# Substitutions in an antibody Fv against an AlpA family regulator

The target was an AlpA family phage regulatory protein from Acetobacter. Its site combined a short, partly hydrophobic strand with neighboring loops and a polar helix face.

Target: MLKITPPPPSVGQFLTATEVTQRLKVGKSTLYRKIRNEGFPKPIQMGLRCARWSEEAISNWLEEQKGKVAA

Starting Fv: VH: EVQLVESGGGLVKPGGSLKLSCAASGFTFSRYLMSWVRQTPEKRLEWVATISSNGRETYYPDSVKGRFTISRDNAKNSLYLQMSSLRSEDTAMYYCARLNLKGYFGFEMDYWGQGTSVTVSS VL: EIVLTQSPALMAASPGEKVTITCSVSLSVDSDYFFWYQQKSETSPKPWIYGASNLVSGVPVRFSGSGSGTSYSLTISSMEAEDAATYYCQQLLGLRYTFGGGTKLEIK

Predicted starting complex, target first:
């Protein structure tokens, strides 16, 4: 009998807070501090009480941090 | 400089199909979400599609869902809109637009092309 | 479905007049993802204000934006001829964009 391997978890283009904290290797309090103090992207409202971060916005912010050092 | 150049518009009969293209230059196309927006003869602006940077997620309003397909080829710096089952209300100037990712909030359409005209008429 | 209603649809102003354009939203939206665009004759729209109140780089300081929830406005403190254009409000919710119907502003 063939076993159907489940597909790997999709890498969403819109991340939950948990996924963002895992990506940045920080806790949630640090994530929200980065939003307040470091210009880290805010989440987009996806519906009622449903907020997600854009992968593209996060990646752009990370590139901007590198550019600050390069100057 | 950022440039977006649409092409592929024309006259088509109701029920017909047309594929629009948008050539991008002056930025790293593969890092950006892109949208199509149309402007009707009455000058109303209507969002018609958005695609994620890797092409895997697409978003449409109900008015075009199932009839329009947004796609991209990052190797060619190109965005596409395949339109089918065209109706007279699809007559519009079609713009491609880039979604801003910089700063605090982002997501305004920060660069638009000049547009390509689509007329759906018998 | 979210509806944005701009008022007025058409107006004229003399040089130096204060201009206010309004945009009502049928349900409350996040002002951080509320935008204004300027479009002049025969050109594509340009971003003008983002996050309800932040001027896009190069926009003259006589422009301002304000609002939250269901009520937003764009103000020109002193009208200039170059400000004659059509202005569109826009919101983003759930990765869906909606535009207002536009306000055509003419110089008197």
């Amino acid at each position: 009998m063939l076993k159907i391997t489940p597909p790997p978890p999709s890498v969403g283009q819109f991340l939950t807070a948990t996924e963002v904290t895992q990506r940045l290797k920080v806790g949630k309090s640090t994530l929200y501090r980065k939003i307040r103090n470091e210009g880290f992207p805010k989440p987009i409202q996806m519906g009622l009480r449903c907020a997600r971060w854009s992968e593209e916005a996060i990646s752009n912010w990370l590139e901007e941090q590198k550019g600050k050092v390069a100057a | 400089e950022v440039q977006l150049v649409e092409s592929g518009g024309g006259l088509v009969k109701p029920g017909g199909s047309l594929k629009l293209s948008c050539a991008a230059s002056g930025f790293t196309f593969s890092r950006y979400l892109m949208s199509w927006v149309r402007q009707t003869p009455e000058k109303r602006l209507e969002w018609v599609a958005t695609i994620s940077s890797n092409g895997r997620e697409t978003y449409y309003p109900d008015s075009v869902k199932g009839r329009f397909t947004i796609s991209r080829d990052n190797a060619k710096n190109s965005l596409y809109l395949q339109m089918s089952s065209l109706r007279s209300e699809d007559t519009a100037m079609y713009y491609c637009a880039r979604l801003n990712l910089k700063g605090y909030f982002g997501f305004e359409m920060d660069y638009w092309g000049q547009g390509t005209s689509v007329t759906v008429s018998s | 479905e979210i509806v944005l209603t701009q008022s007025p649809a058409l107006m004229a102003a003399s040089p130096g007049e204060k201009v206010t354009i309004t945009c009502s939203v049928s349900l409350s939206v996040d002002s951080d993802y509320f935008f204004w665009y300027q479009q002049k004759s025969e050109t594509s729209p340009k971003p003008w204000i983002y996050g309800a109140s932040n001027l896009v780089s190069g926009v003259p300081v006589r422009f301002s934006g304000s609002g939250s929830g269901t009520s937003y406005s764009l103000t020109i403190s002193s009208m200039e001829a170059e400000d004659a254009a059509t202005y569109y409000c826009q919101q983003l919710l759930g990765l869906r964009y909606t535009f207002g119907g536009g306000t055509k502003l003419e110089i008197k």

All structures and binding effects here were computed, and none was measured. HC and LC mark the binder's heavy and light chains, each numbered sequentially, and residues without a prefix belong to the target.

In the starting model, CDR-H2 met Q13, F14 and E56, while CDR-H3 reached K42, I44 and the helix around N60. The light chain engaged K42, F14 and the strand from I44 to M46. Each design was compared with its parent, meaning the best sequence up to that point.

## Design 1: HC S53Y and HC L101N

Carrying HC S53Y and HC L101N, the binder was predicted to attach far less firmly. HC S53 had hydrogen-bonded to Q13 and E56, while HC L101 lay against E56 and N60. The variant could not be placed reliably. Tyrosine may have crowded a small polar niche, or asparagine may have given up useful packing.

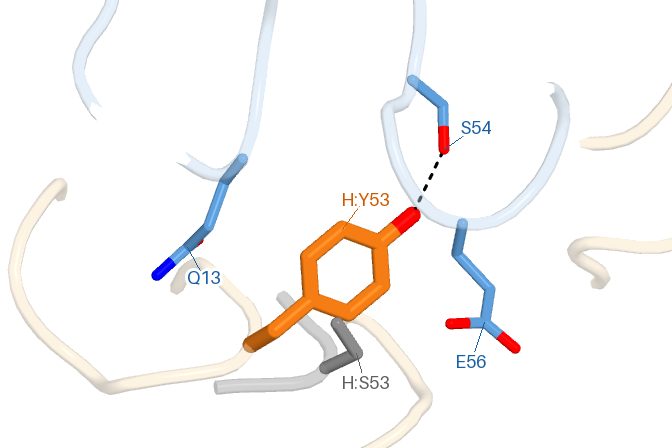
HC S53Y beside target Q13, S54 and E56, with the old side chain gray, the new one orange and target residues blue. The close-ups each come from a single predicted structure, whose polar contacts are dashed; the discussion ignores those that don't recur across predictions.

## Design 2: HC R31K and HC G103P

The model suggested that HC R31K with HC G103P left affinity about where it was, so the parent stayed. The arginine's salt bridge to E63 disappeared, and lysine only grazed E56. Proline rested against G39, which glycine had scarcely reached. Either the salt bridge mattered little or the changes offset each other.

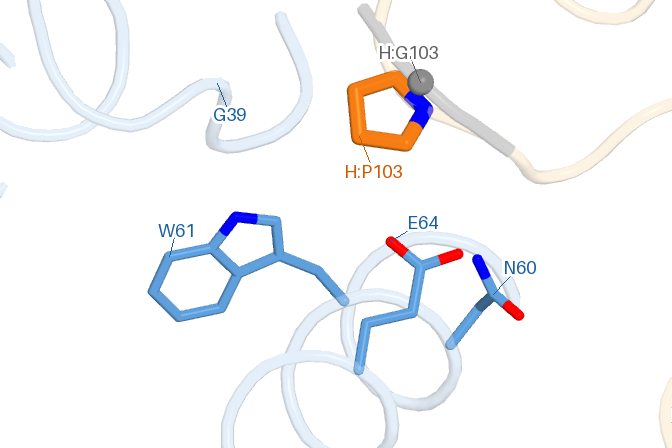
HC G103P with target G39, N60, W61 and E64.

## Design 3: HC N54Y and LC D30Y

Once HC N54Y and LC D30Y were in the sequence, predicted affinity was essentially unchanged, and neither was kept. HC 54 moved its contact from Q13 to P9, and LC 30 settled more fully against Q45. However, HC S53 and HC E57 lost their hydrogen bonds to Q13, possibly cancelling any gain from aromatic packing.

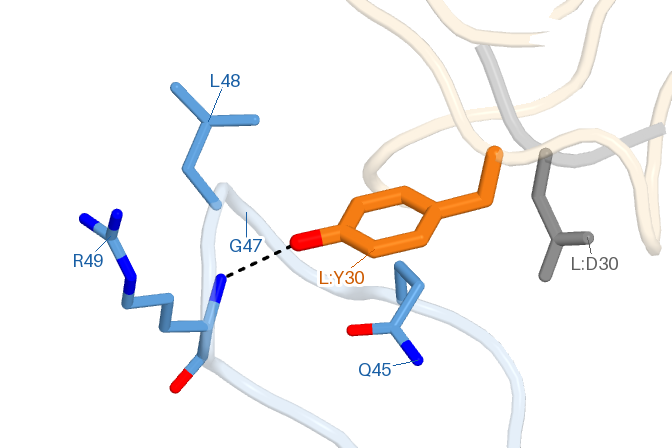
LC D30Y with target Q45, G47, L48 and R49.

## Design 4: HC Y104E and LC L95W

The HC Y104E, LC L95W variant was expected to bind much less strongly. HC Y104 had brushed P41 and K42, and LC L95 had nestled against F14 and M46. No dependable binding geometry emerged. Tryptophan may have been too large for that hydrophobic patch, although replacing a ring with a charge could also have hurt.

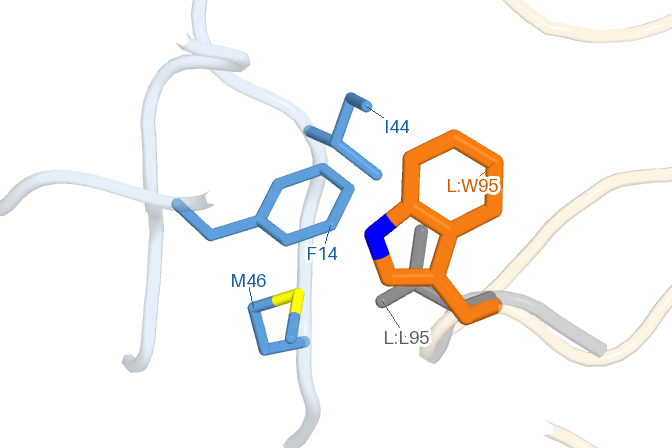
LC L95W laid onto the parent's pose, near target F14, I44 and M46.

## Design 5: HC S52T and HC S53D

HC S52T and HC S53D were evaluated together, and the predicted effect on binding was strongly unfavorable. Both serines had contacted Q13, with HC S53 also hydrogen-bonding to E56. The new arrangement was uncertain, but aspartate would have replaced a hydroxyl donor with a negative charge beside E56, making repulsion plausible.

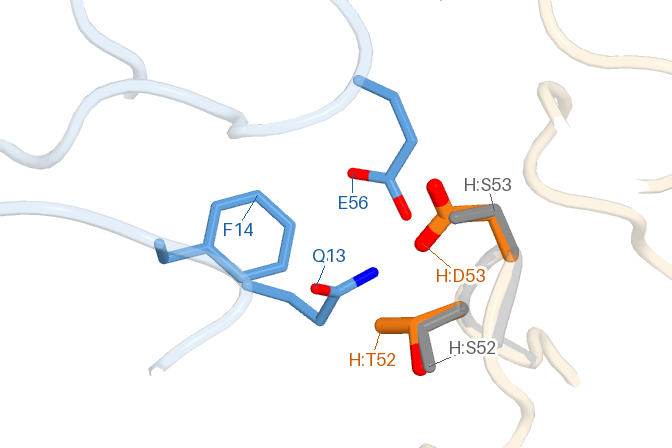
HC S52T and HC S53D laid onto the parent's pose, near target Q13, F14 and E56.

## Design 6: HC L33H and LC D30L

With HC L33H and LC D30L, the binder was modelled as attaching less firmly. HC L33 had leaned on E56, whereas LC D30 had only skimmed Q45. Histidine might seem a natural partner for glutamate, but it is mostly uncharged at neutral pH. Without a trustworthy structure, the cause remained open.

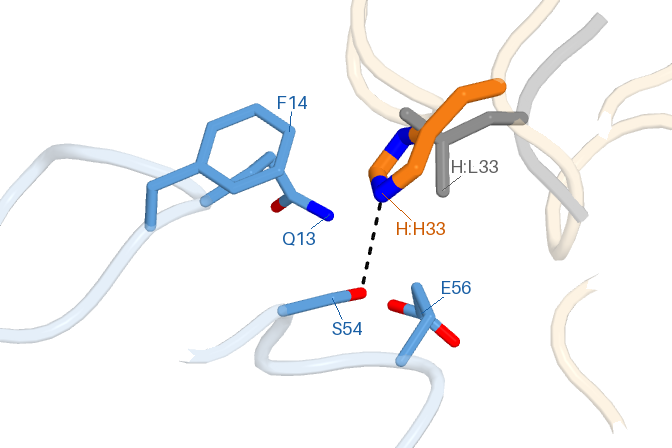
HC L33H with target Q13, F14, S54 and E56.

## Design 7: HC K102E and LC L95F

The model suggested that HC K102E with LC L95F left affinity far lower than before. HC K102 had sat loosely by N60 and E64, so reversing its charge may have repelled E64. As in design 4, an aromatic also replaced the leucine against F14 and M46. The variant's placement was too uncertain to distinguish these explanations.

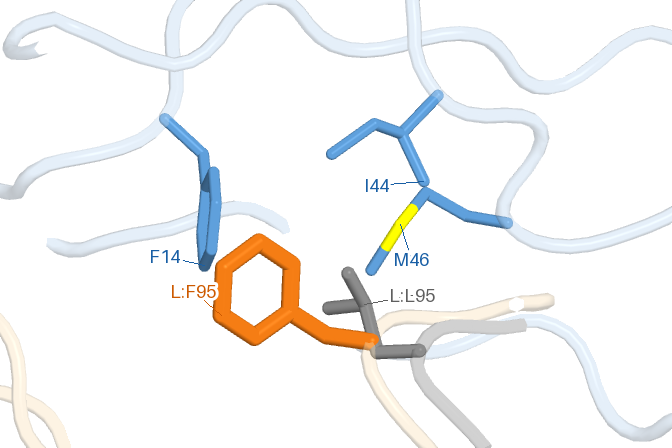
LC L95F with target F14, I44 and M46.

## Design 8: HC N54S and LC G94D

With HC N54S and LC G94D in place, computed affinity was lower. HC N54 had touched Q13, and LC G94 had shared a backbone-to-backbone hydrogen bond with Q45. The new contacts could not be assigned. Serine offered less packing surface, and aspartate may have disturbed a backbone shape that glycine adopted easily.

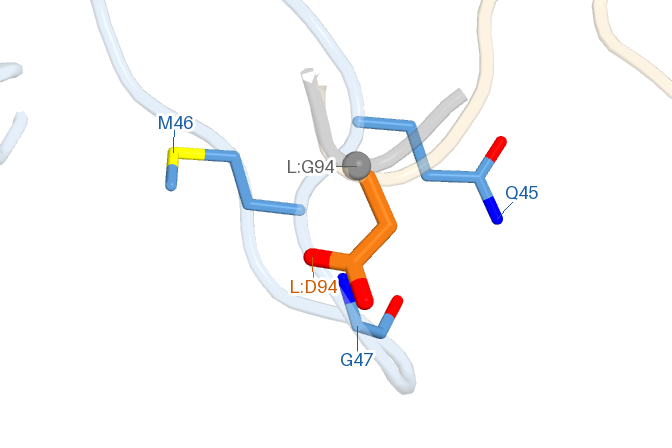
LC G94D with target Q45, M46 and G47.

## Design 9: HC L101W and LC D32M

The HC L101W, LC D32M variant was predicted to bind far less strongly. Methionine removed the charge that had paired LC D32 with K42, while tryptophan added bulk where leucine had fitted against E56 and N60. Either could have contributed, and the model found no convincing way to seat the antibody.

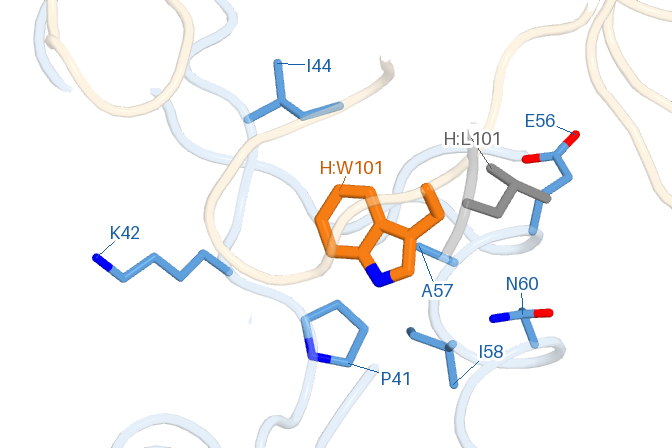
HC L101W laid onto the parent's pose, near target K42, I44, E56, A57 and N60.

## Design 10: HC S52T and HC F105Y

For HC S52T with HC F105Y, the binding prediction was favorable, and this became the parent. The contacts did not explain the gain. HC 52 traded packing against Q13 for glancing contact with F14 and E56, and HC 105 left K42 without finding a stable partner. Threonine's presence here suggested that HC S53D had been the main problem in design 5.

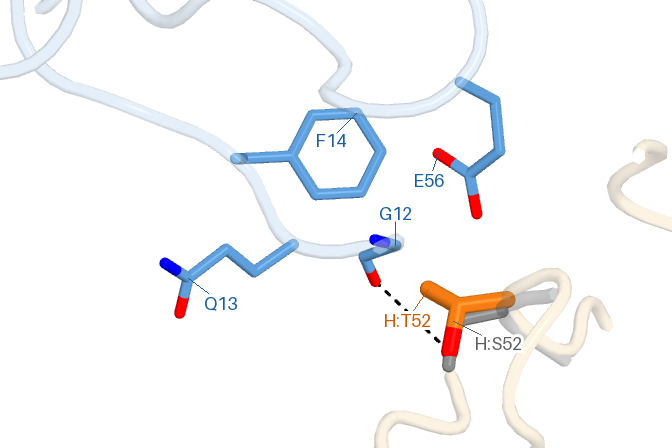
HC S52T with target G12, Q13, F14 and E56.

## Design 11: HC N54L and LC L93Q

Carrying HC N54L and LC L93Q, the binder was predicted to attach far more firmly, and both were carried forward. HC N54 had lacked a consistent contact in the parent, whereas leucine lay against Q13 and hydrogen-bonded to it through its own backbone. LC 93 loosened its contact with Q45.

Elsewhere, HC T52 gained packing against F14, HC E57 bonded to the F14 backbone, and HC Y104 settled onto G39. A better-seated CDR-H2 was a plausible explanation, although neither substitution was tested alone.

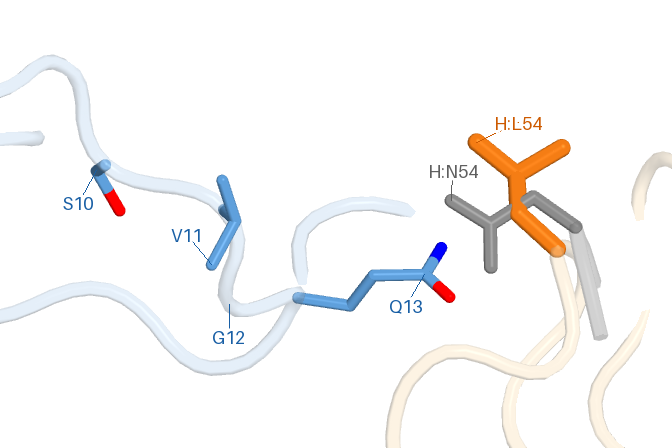
HC N54L with target S10, V11, G12 and Q13.

## Design 12: HC T52A and LC D30E

The model suggested that HC T52A with LC D30E left affinity far below the new parent's. HC T52 had hydrogen-bonded to Q13 and touched both Q13 and F14, but alanine kept only the Q13 packing. HC E57 also lost its bond to F14, and HC L101 its contact with A57. Either acid at LC 30 paired with K42, so losing threonine's hydroxyl and methyl seemed the likelier cause.

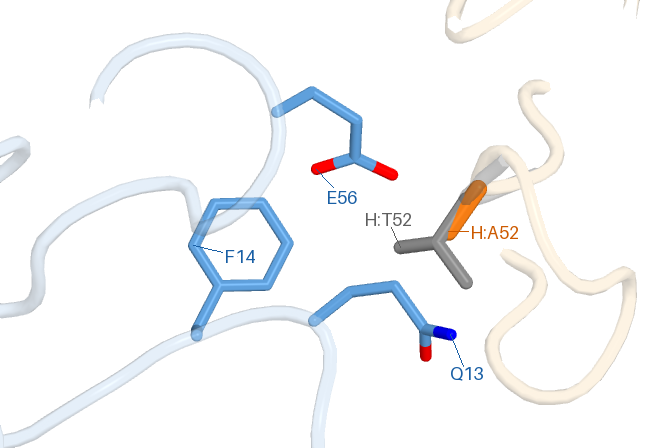
HC T52A with target Q13, F14 and E56.

## Design 13: HC K102L and LC Y33N

Once HC K102L and LC Y33N were introduced, predicted affinity fell sharply. HC K102 had only grazed N60, but LC Y33 had covered K42 and I44 while hydrogen-bonding to the K42 backbone. Asparagine was probably too short to do both jobs, though no reliable complex was available to show it.

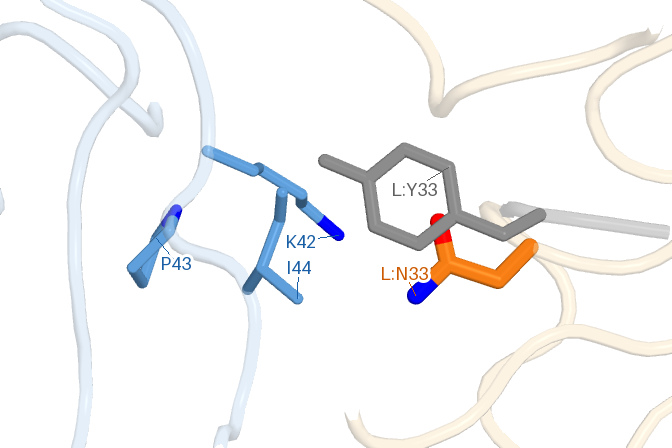
LC Y33N with target K42, P43 and I44.

## Design 14: HC L54F and HC Y104T

The HC L54F, HC Y104T variant was expected to bind less strongly. Phenylalanine preserved leucine's contacts with Q13. HC Y104 had spread across I35, G39 and K42, making backbone-to-backbone hydrogen bonds with the latter two, whereas threonine held only K42. This suggested that the ring's reach mattered.

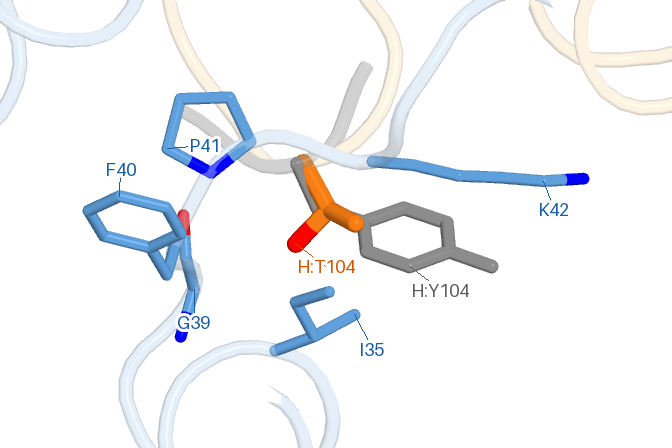
HC Y104T with target I35, G39, F40, P41 and K42.

## Design 15: HC F107L and LC D32W

HC F107L and LC D32W were assessed together, and the computed effect on binding was strongly unfavorable. HC 107 kept I44 but no longer reached target S54. Tryptophan still lay against K42 but could not replace aspartate's salt bridge, and HC Y104 lost its backbone bond to G39. Lost packing and lost charge pairing may both have counted.

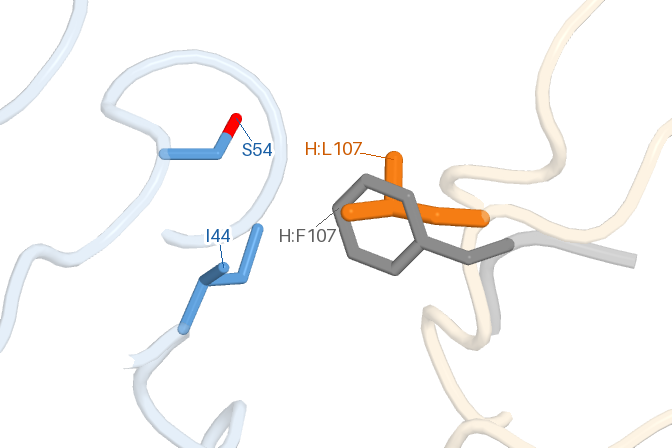
HC F107L with target I44 and S54.

## Design 16: HC E57L and LC G94S

With HC E57L and LC G94S, the binder was predicted to hold less firmly. HC E57 had touched G12 and hydrogen-bonded to the backbones of Q13 and F14. Leucine merely rested on F14, which HC L33 no longer contacted. LC S94 still bonded to the Q45 backbone, but through its side chain. Neither replacement contact was shown to be an adequate substitute.

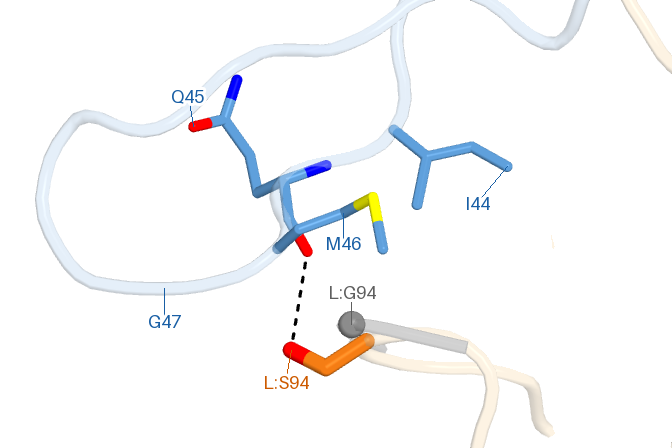
LC G94S with target I44, Q45, M46 and G47.

## Design 17: HC E57D and HC G103P

The model suggested that HC E57D with HC G103P left affinity much lower. Aspartate kept the charge but made no lasting contact, presumably because it was one methylene shorter. HC G103 had lightly touched G39 through P41 and the helix, while proline brushed only N60. HC Y104 lost I35 and both backbone bonds. Proline had appeared tolerable in design 2, but may have suited this parent's loop less well.

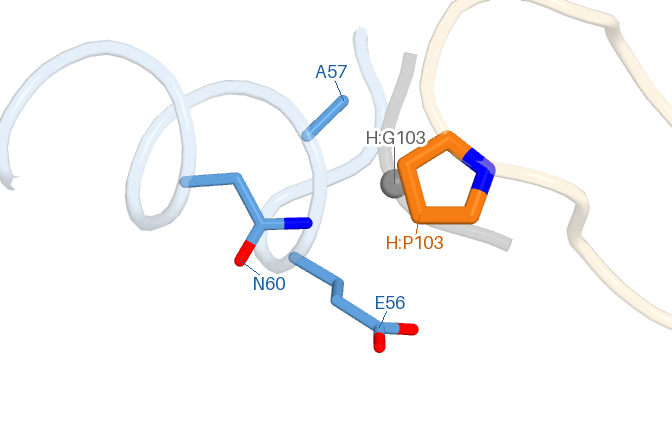
HC G103P near target E56, A57 and N60, with the parent laid onto the variant's pose.

## The final design

Design 11 was the best overall, carrying HC S52T, HC N54L, HC F105Y and LC L93Q. It was predicted to bind far better than the start, with moderate confidence in the modelled interface.

Final Fv: VH: EVQLVESGGGLVKPGGSLKLSCAASGFTFSRYLMSWVRQTPEKRLEWVATITSLGRETYYPDSVKGRFTISRDNAKNSLYLQMSSLRSEDTAMYYCARLNLKGYYGFEMDYWGQGTSVTVSS VL: EIVLTQSPALMAASPGEKVTITCSVSLSVDSDYFFWYQQKSETSPKPWIYGASNLVSGVPVRFSGSGSGTSYSLTISSMEAEDAATYYCQQLQGLRYTFGGGTKLEIK

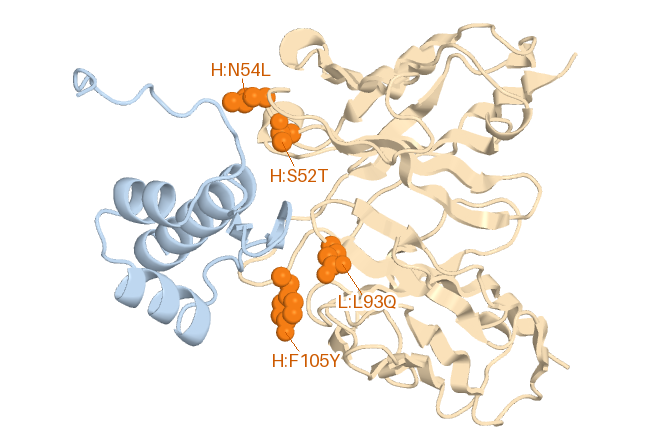
The final complex, with the target pale blue, the binder pale orange and side chains that differ from the start as orange spheres.

## What this target wanted

Because substitutions came in pairs, preferences at single positions remained inferences. Around Q13 and F14, the predictions favored a closely fitted hydrogen-bond network: threonine at HC 52, a small serine at HC 53 that also reached E56, and a full-length glutamate at HC 57. Leucine at HC 54 supplied packing alongside.

Around K42 and I44, they favored an acid at LC 32 and aromatic rings at LC 33, HC 104 and HC 107. Glycine at LC 94 suited backbone pairing with Q45, while leucines suited LC 95 against F14 and M46, and HC 33 and HC 101 against the helix.

The predictions argued against acids facing E56 or E64, against aromatic bulk at HC 53, HC 101 or LC 95, and against shortening side chains that reached the target's backbone, even when their charge was preserved.